Designing a minibinder against an addiction module antidote protein

The target is an addiction module antidote protein from Nitrobacteraceae, or possibly one domain of it.

Target sequence: MTKIKQHDAAEYLDSPETIAAYITKALESGDPSLIAMAIGVAARAKGIGEVAEKVGLSRENLYLSLGGEAKPEFSTILKVLQAVEIGLIARPAQNQAASKGEADGLVETVDLLRPHIDSR

Starting binder sequence: NSSGFDIRDFYPSGLGYLNVPIDLDDEEEAKFARAAIQFGINFYKYILKNYGDQLSEEEIEEAKEWIREAEEKLAAN

This is the structural model for those sequences.
């Protein structure tokens, strides 16, 4: 019996703080399918039956919704996050904010009056 | 250009799903166990397809083996 071999990682998600850190890392991917699956991992760690009941889905349908093959409604995502005691807060994208000084998408209107100030 | 994202933070998260026992004496729990195992299969297939370039060759072969074993488990039950 191997007690420290790789096992159910959901066992380490035992507090709102650890769940929040886990989901935050998934959000950094920008990948909706990975984010949904990570939220599914958090739901299992909290208690899949409790979460499914709060969301209004069967346990099976909750997994199907979050399993990467489905495209869950955002309302489903919010309900699951509430069930695992996670709130969302918007903040500026730090890396994108740092690199956003070049208004390459916005200069189209500026270009009508003068030659391209081509940053590219 | 990375914002600190690392697929290895998620790589072990699917293992618990692949190892859910299927209790054939309880039909409701068996249906749930199969859904959990399928979630784990989809998890590793997704990681291999979309993040395989961030994994070592050993991690890739591990995940493929876990998927095969899990699919055999579902087919047998």
């Amino acid at each position: 019996m191997t007690k420290i071999k790789q096992h159910d990682a959901a066992e380490y998600l035992d507090s709102p703080e650890t769940i929040a850190a886990y989901i935050t890392k998934a959000l950094e991917s920008g990948d909706p399918s990975l984010i949904a699956m990570a939220i599914g991992v958090a739901a299992r760690a909290k208690g899949i039956g409790e979460v499914a009941e709060k969301v209004g889905l069967s346990r099976e349908n909750l997994y199907l919704s979050l399993g990467g093959e489905a495209k869950p409604e955002f309302s489903t995502i919010l309900k699951v996050l509430q069930a695992v005691e996670i709130g969302l807060i918007a903040r500026p994208a730090q890396n994108q904010a740092a690199s956003k000084g070049e208004a390459d998408g916005l200069v189209e209107t500026v270009d009508l009056l003068r030659p391209h100030i081509d940053s590219r | 250009n990375s914002s600190g994202f690392d697929i290895r933070d998620f790589y072990p998260s699917g293992l618990g799903y692949l190892n859910v026992p299927i209790d054939l004496d309880d039909e409701e729990e068996a249906k749930f166990a199969r859904a959990a195992i399928q979630f784990g299969i989809n998890f590793y297939k997704y990681i291999l397809k979309n993040y395989g370039d961030q994994l070592s060759e050993e991690e890739i072969e591990e995940a493929k083996e876990w998927i095969r074993e899990a699919e055999e488990k579902l087919a047998a039950n």

All structures and outcomes here are computed, not measured, with each effect judged by comparing predicted interfaces.

1. Problem: The starting design is our incumbent. What happens with E to W at position 29, in its second helix? Solution: The design ranks worse. A salt bridge to target R59 gives way to a glancing contact, the binder shifts, and its hydrogen bonds to target Y22 and G40 disappear. The bulky ring may be disturbing the wider fit.

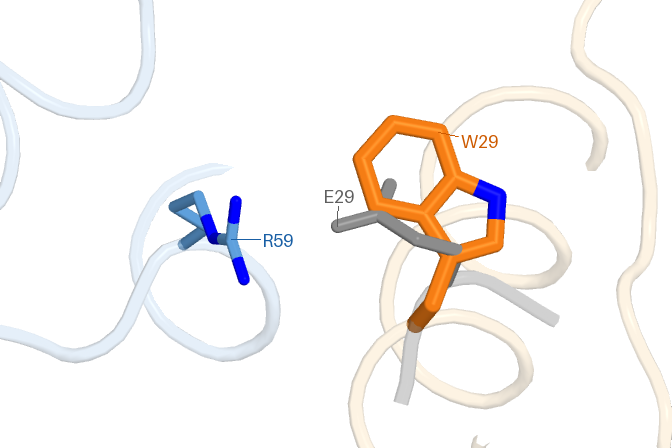
E to W at position 29, with the old side chain gray, the new one orange and target R59 blue. The close-ups each come from a single predicted structure, whose polar contacts are dashed; the text counts only contacts that most of the models share.

2. Problem: How does A to Y at position 36, in the same helix, fare? Solution: Predicted affinity decreases. Alanine rests against target Y63, and tyrosine reaches target R44 as well. The added contact does not explain the decline, though the site may suit a small residue.

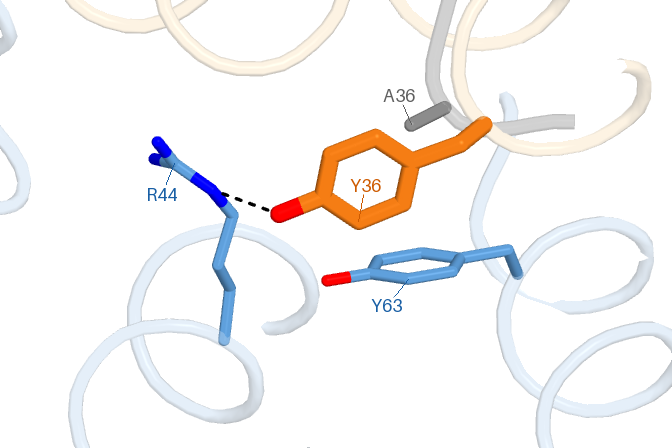
A to Y at position 36, with target R44 and Y63.

3. Problem: What about E to L at position 59, in the third helix? Solution: It ranks better and becomes the incumbent. Neither residue makes lasting contact with the target, and binder D9 loses touch with target K25. The contacts leave this gain unexplained.

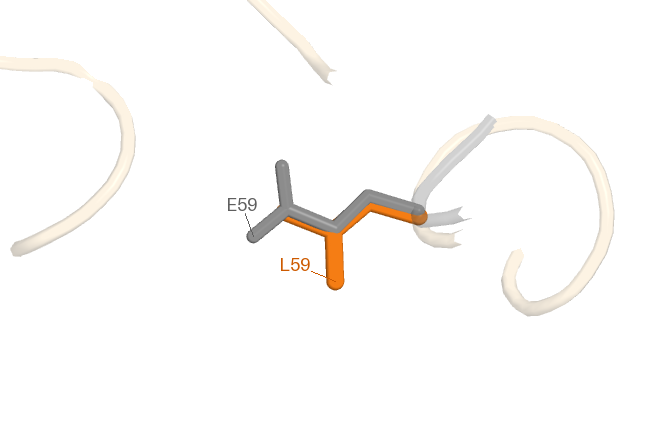
E to L at position 59, with no target residue near enough to draw.

4. Problem: What follows from G to P at position 16, in the first helix? Solution: The modelled interface deteriorates. Proline lies against target R44 but lacks glycine's backbone hydrogen bond to it. The binder moves, and its Y17 loses hydrogen bonds to target G40 and V41. Proline's rigid backbone probably suits this helical site poorly.

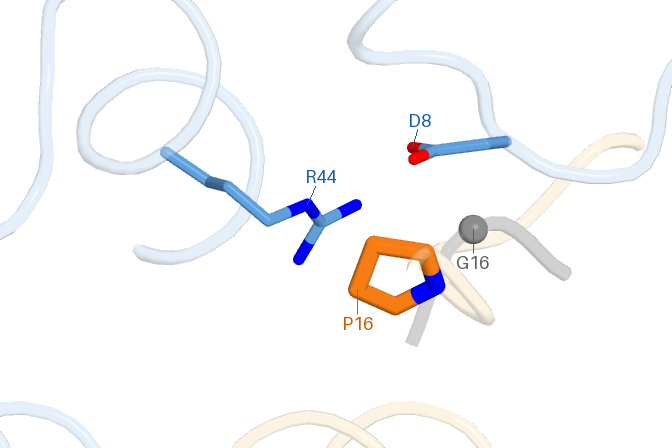
G to P at position 16, with target D8 and R44.

5. Problem: What does I to L at position 7, in the first helix, do? Solution: The predicted effect is negative. Isoleucine nestles against target L34, whereas leucine finds no stable partner. Both are hydrophobic and equal in size, so the branching of the side chain seems to matter.

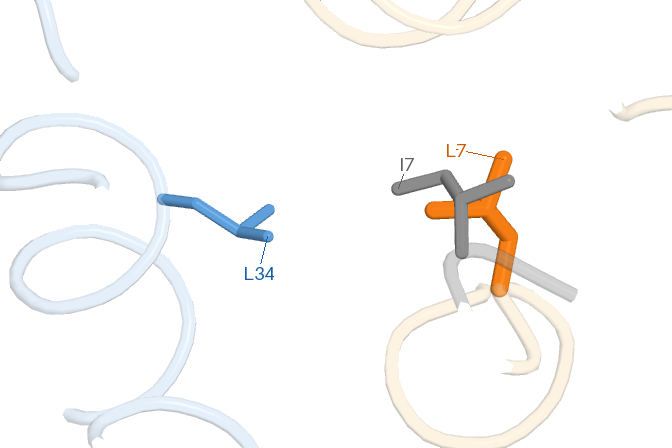
I to L at position 7, with target L34.

6. Problem: How does Y to R at position 17, in the first helix, compare? Solution: It ranks worse. Tyrosine lies against target V41, R44 and Y63 and hydrogen-bonds to the backbone of G40 and V41. Arginine instead forms a salt bridge with target E11 in a shifted pose, apparently a poor exchange for the ring's packing.

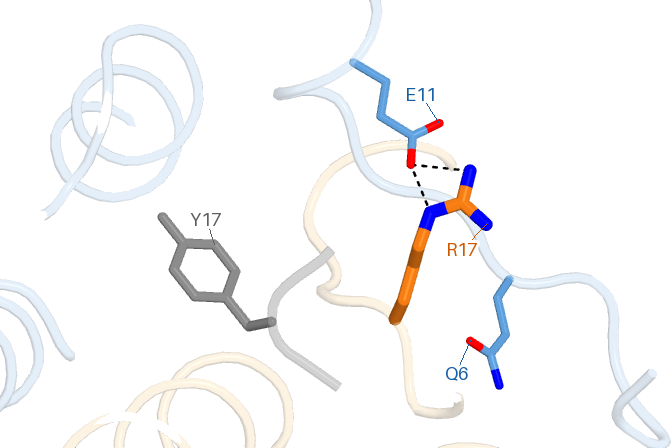
Y to R at position 17, with target Q6 and E11 and the old binder overlaid on the new pose.

7. Problem: What comes of F to A at position 39, in the second helix? Solution: The substitution is computed to be unfavorable. Phenylalanine fits among target M37, G40, Y63, L66 and G67, while alanine only grazes Y63, L64 and G67. A methyl group probably cannot fill this largely nonpolar site.

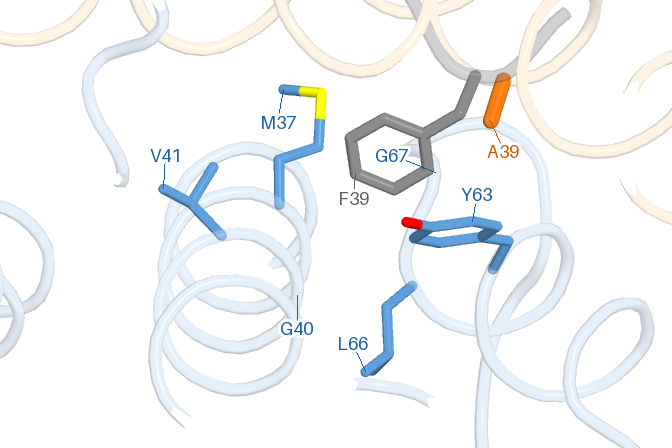
F to A at position 39, with target M37, G40, V41, Y63, L66 and G67.

8. Problem: And Y to L at position 51, further along that helix? Solution: Predicted affinity decreases sharply. Tyrosine hydrogen-bonds to target D31 and leans on target L34. Leucine cannot make that bond and hardly reaches L34, which also loses contact with binder I7. The site appears to value both tyrosine's reach and its hydroxyl.

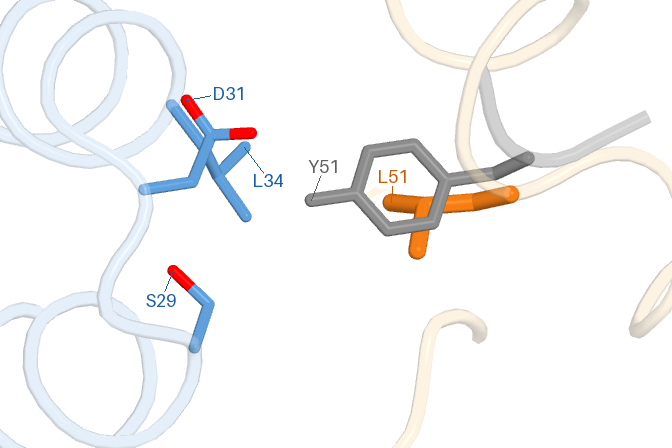
Y to L at position 51, with target S29, D31 and L34.

9. Problem: What is the effect of F to T at position 5, in the binder's opening loop? Solution: The ranking is about level, so the incumbent stays. Of target E28, S29 and L34, threonine retains only S29. Binder D9 and F10 pick up target K25 and L34 respectively, which may compensate.

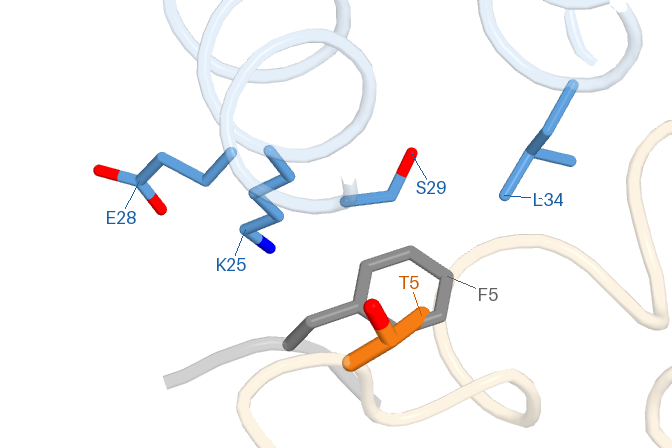
F to T at position 5, with target K25, E28, S29 and L34.

10. Problem: Where does P to L at position 12, in the first helix, lead? Solution: The modelled interface improves, giving a new incumbent. Leucine settles against target H7, which proline only brushes. Binder L15 gains contact with target K5 and H7, and binder N19 hydrogen-bonds to the K5 backbone. Either the added packing or relief from proline's constraint could be responsible.

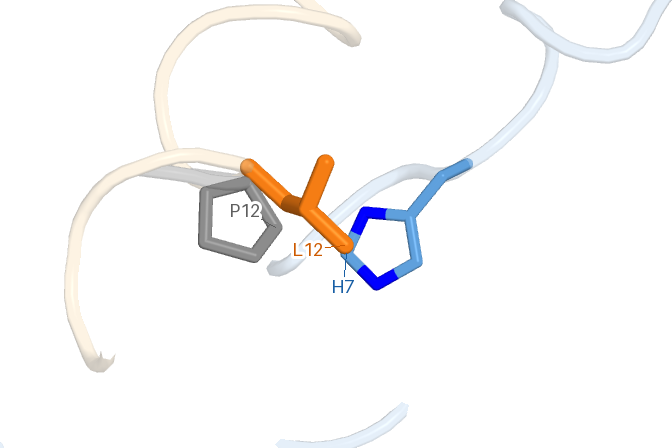
P to L at position 12, with target H7.

11. Problem: How does Y to T at position 46, in the second helix, turn out? Solution: It is computed to be unfavorable. Tyrosine spans target D31, S33 and M37 and hydrogen-bonds to D31, while threonine keeps only M37. Binder N50 now bonds to D31, but this seemingly cannot replace the long aromatic side chain.

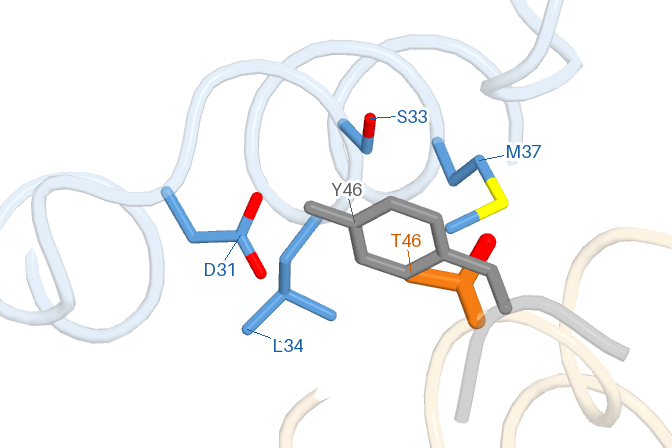
Y to T at position 46, with target D31, S33, L34 and M37.

12. Problem: What would you expect from Y to F at position 17? Solution: Predicted affinity increases, and the substitution joins the incumbent. The ring still meets target V41, R44 and Y63, although the hydrogen bonds to the target backbone are gone. Together with step 6, this suggests that the ring is what counts, and that burying the hydroxyl may cost more than its bonds repay.

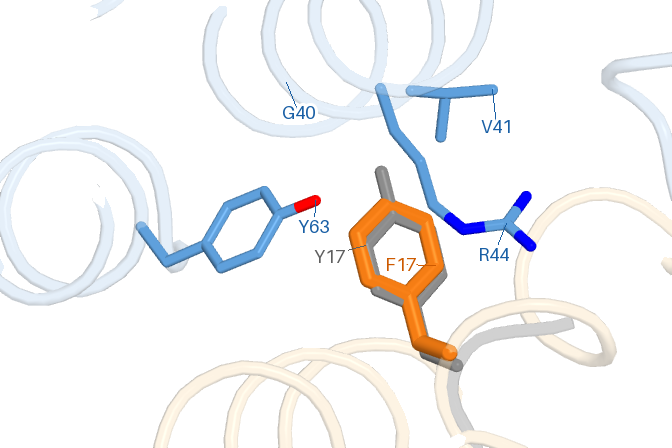
Y to F at position 17, with target G40, V41, R44 and Y63.

13. Problem: What happens with F to I at position 10, in the first helix? Solution: The predicted effect is neutral, and phenylalanine stays. Isoleucine keeps target Y22 and A26 but loses K25. Elsewhere, target R114 forms a salt bridge with binder D6 while nearing the like-charged binder R8. A smaller hydrophobic residue seems adequate here.

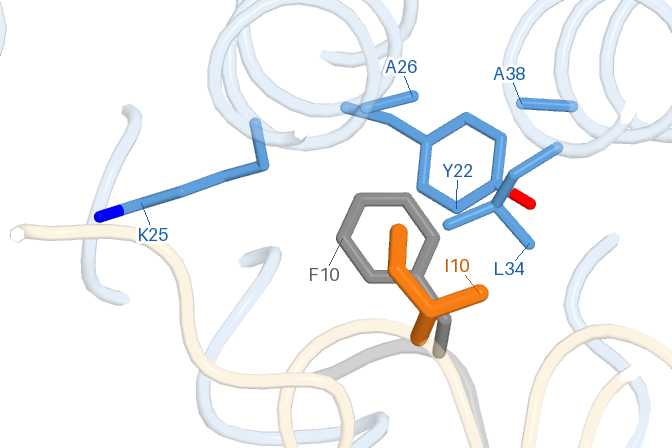
F to I at position 10, with target Y22, K25, A26, L34 and A38.

14. Problem: How does F to S at position 32, in the second helix, fare? Solution: It ranks about the same and is not kept. Serine stays against target R59 but gives up target I48 and Y63. Binder A35 now meets Y63 and the backbone of binder E28 bonds to R59, perhaps offsetting the missing ring.

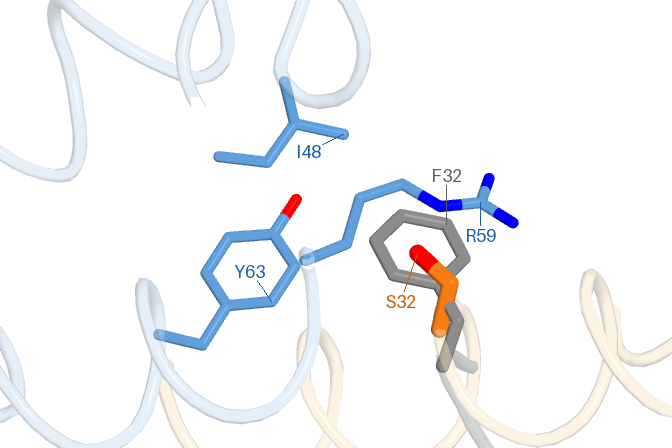
F to S at position 32, with target I48, R59 and Y63.

15. Problem: What does E to K at position 69, in the third helix, do? Solution: Predicted affinity is essentially unchanged, and the incumbent stands. Reversing the charge removes a salt bridge to target K5 and leaves lysine without a regular partner. That bridge appears dispensable, though a new one between binder D6 and target R114 complicates the reading.

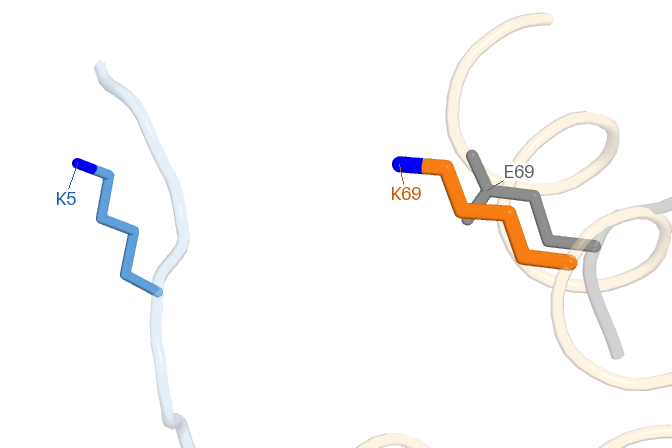
E to K at position 69, with target K5.

16. Problem: What about E to Q at position 29? Solution: The ranking hardly moves, so glutamate remains. Uncharged glutamine loses the salt bridge to target R59, while binder L12 gains contact with target I4. Losing that bridge is therefore unlikely to explain step 1 by itself.

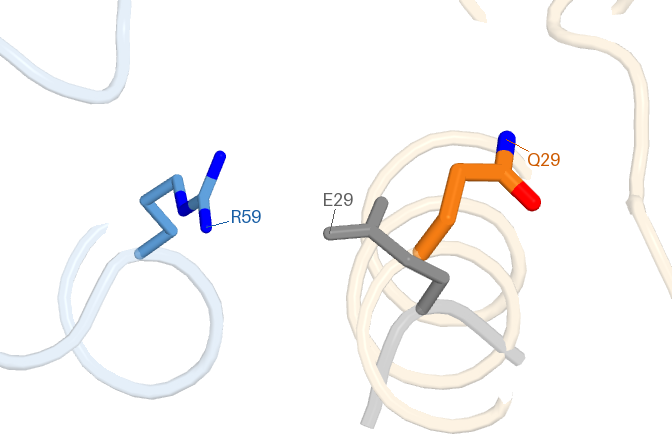
E to Q at position 29, with target R59.

17. Problem: How does E to M at position 29 compare with the incumbent? Solution: It is computed to be neutral and is not adopted. Methionine only skims target R59, and binder F32 slips off target I48 and Y63 as binder D6 pairs with target R114. Flexible side chains may fit here more easily than tryptophan, although step 1 uses an earlier incumbent.

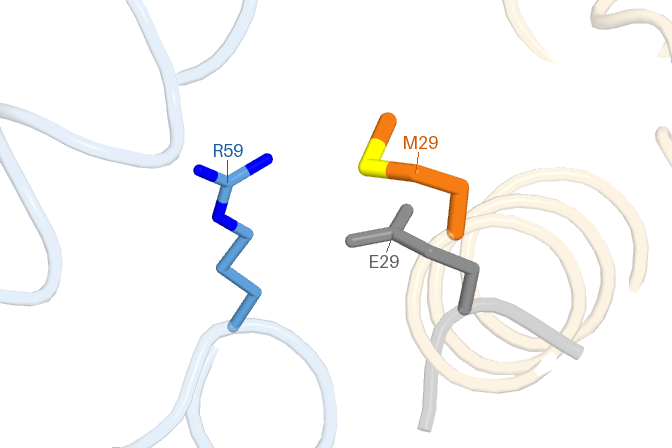
E to M at position 29, with target R59.

18. Problem: What follows from L to G at position 12? Solution: The modelled interface is about as good as before, and leucine stays. Packing against target H7 gives way to faint contacts with target Q6, H7 and L113, while binder L15 gains Q6. The benefit in step 10 may thus owe more to removing proline than to adding leucine.

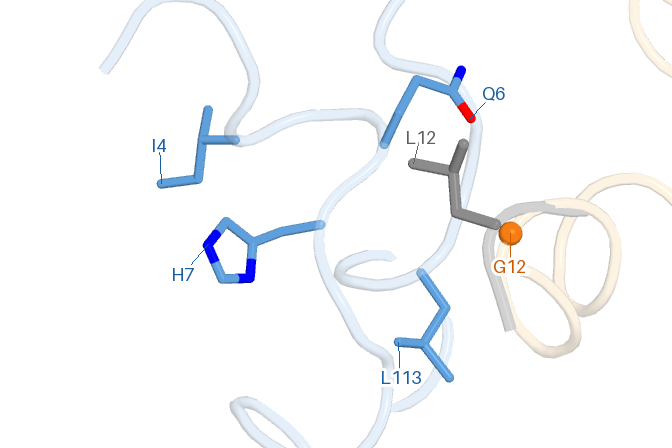
L to G at position 12, with target I4, Q6, H7 and L113.

The best design is the incumbent from step 12, which ranks far better than the start and has a confidently predicted interface. It carries E to L at position 59, P to L at position 12 and Y to F at position 17.

Final binder sequence: NSSGFDIRDFYLSGLGFLNVPIDLDDEEEAKFARAAIQFGINFYKYILKNYGDQLSEELIEEAKEWIREAEEKLAAN

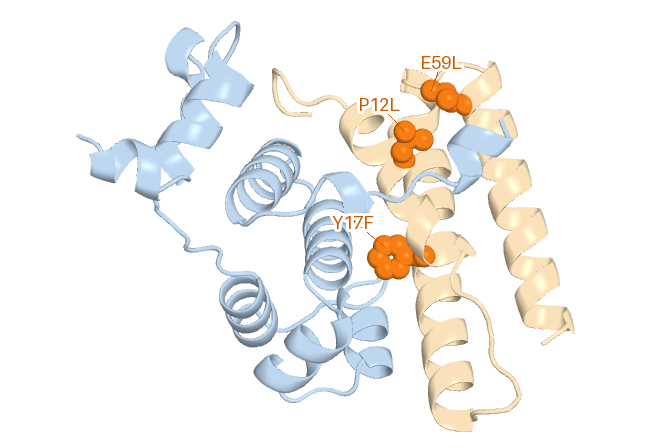
The final complex, with the target pale blue, the binder pale orange and side chains that differ from the start as orange spheres.

What, then, does this target want from a binder? The predictions favor an interface carried by aromatic residues. Binder F17 and F39 cover the surface around target M37, V41 and Y63, while binder Y46 and especially Y51 combine packing with hydrogen bonds to target D31. Around them, the predictions favor isoleucine at position 7 against target L34, alanine over tyrosine at 36, glycine over proline at 16, and leucine or glycine at 12. Leucine at 59 is favored for reasons the contacts do not reveal.

Binder positions 5, 10 and 32 each tolerate the smaller residue tried, and the salt bridges from 29 and 69 each appear optional. The modelled results argue against proline at 12 or 16, bulky rings at 29 or 36, arginine at 17, and replacing the rings at 39, 46 or 51 with smaller side chains.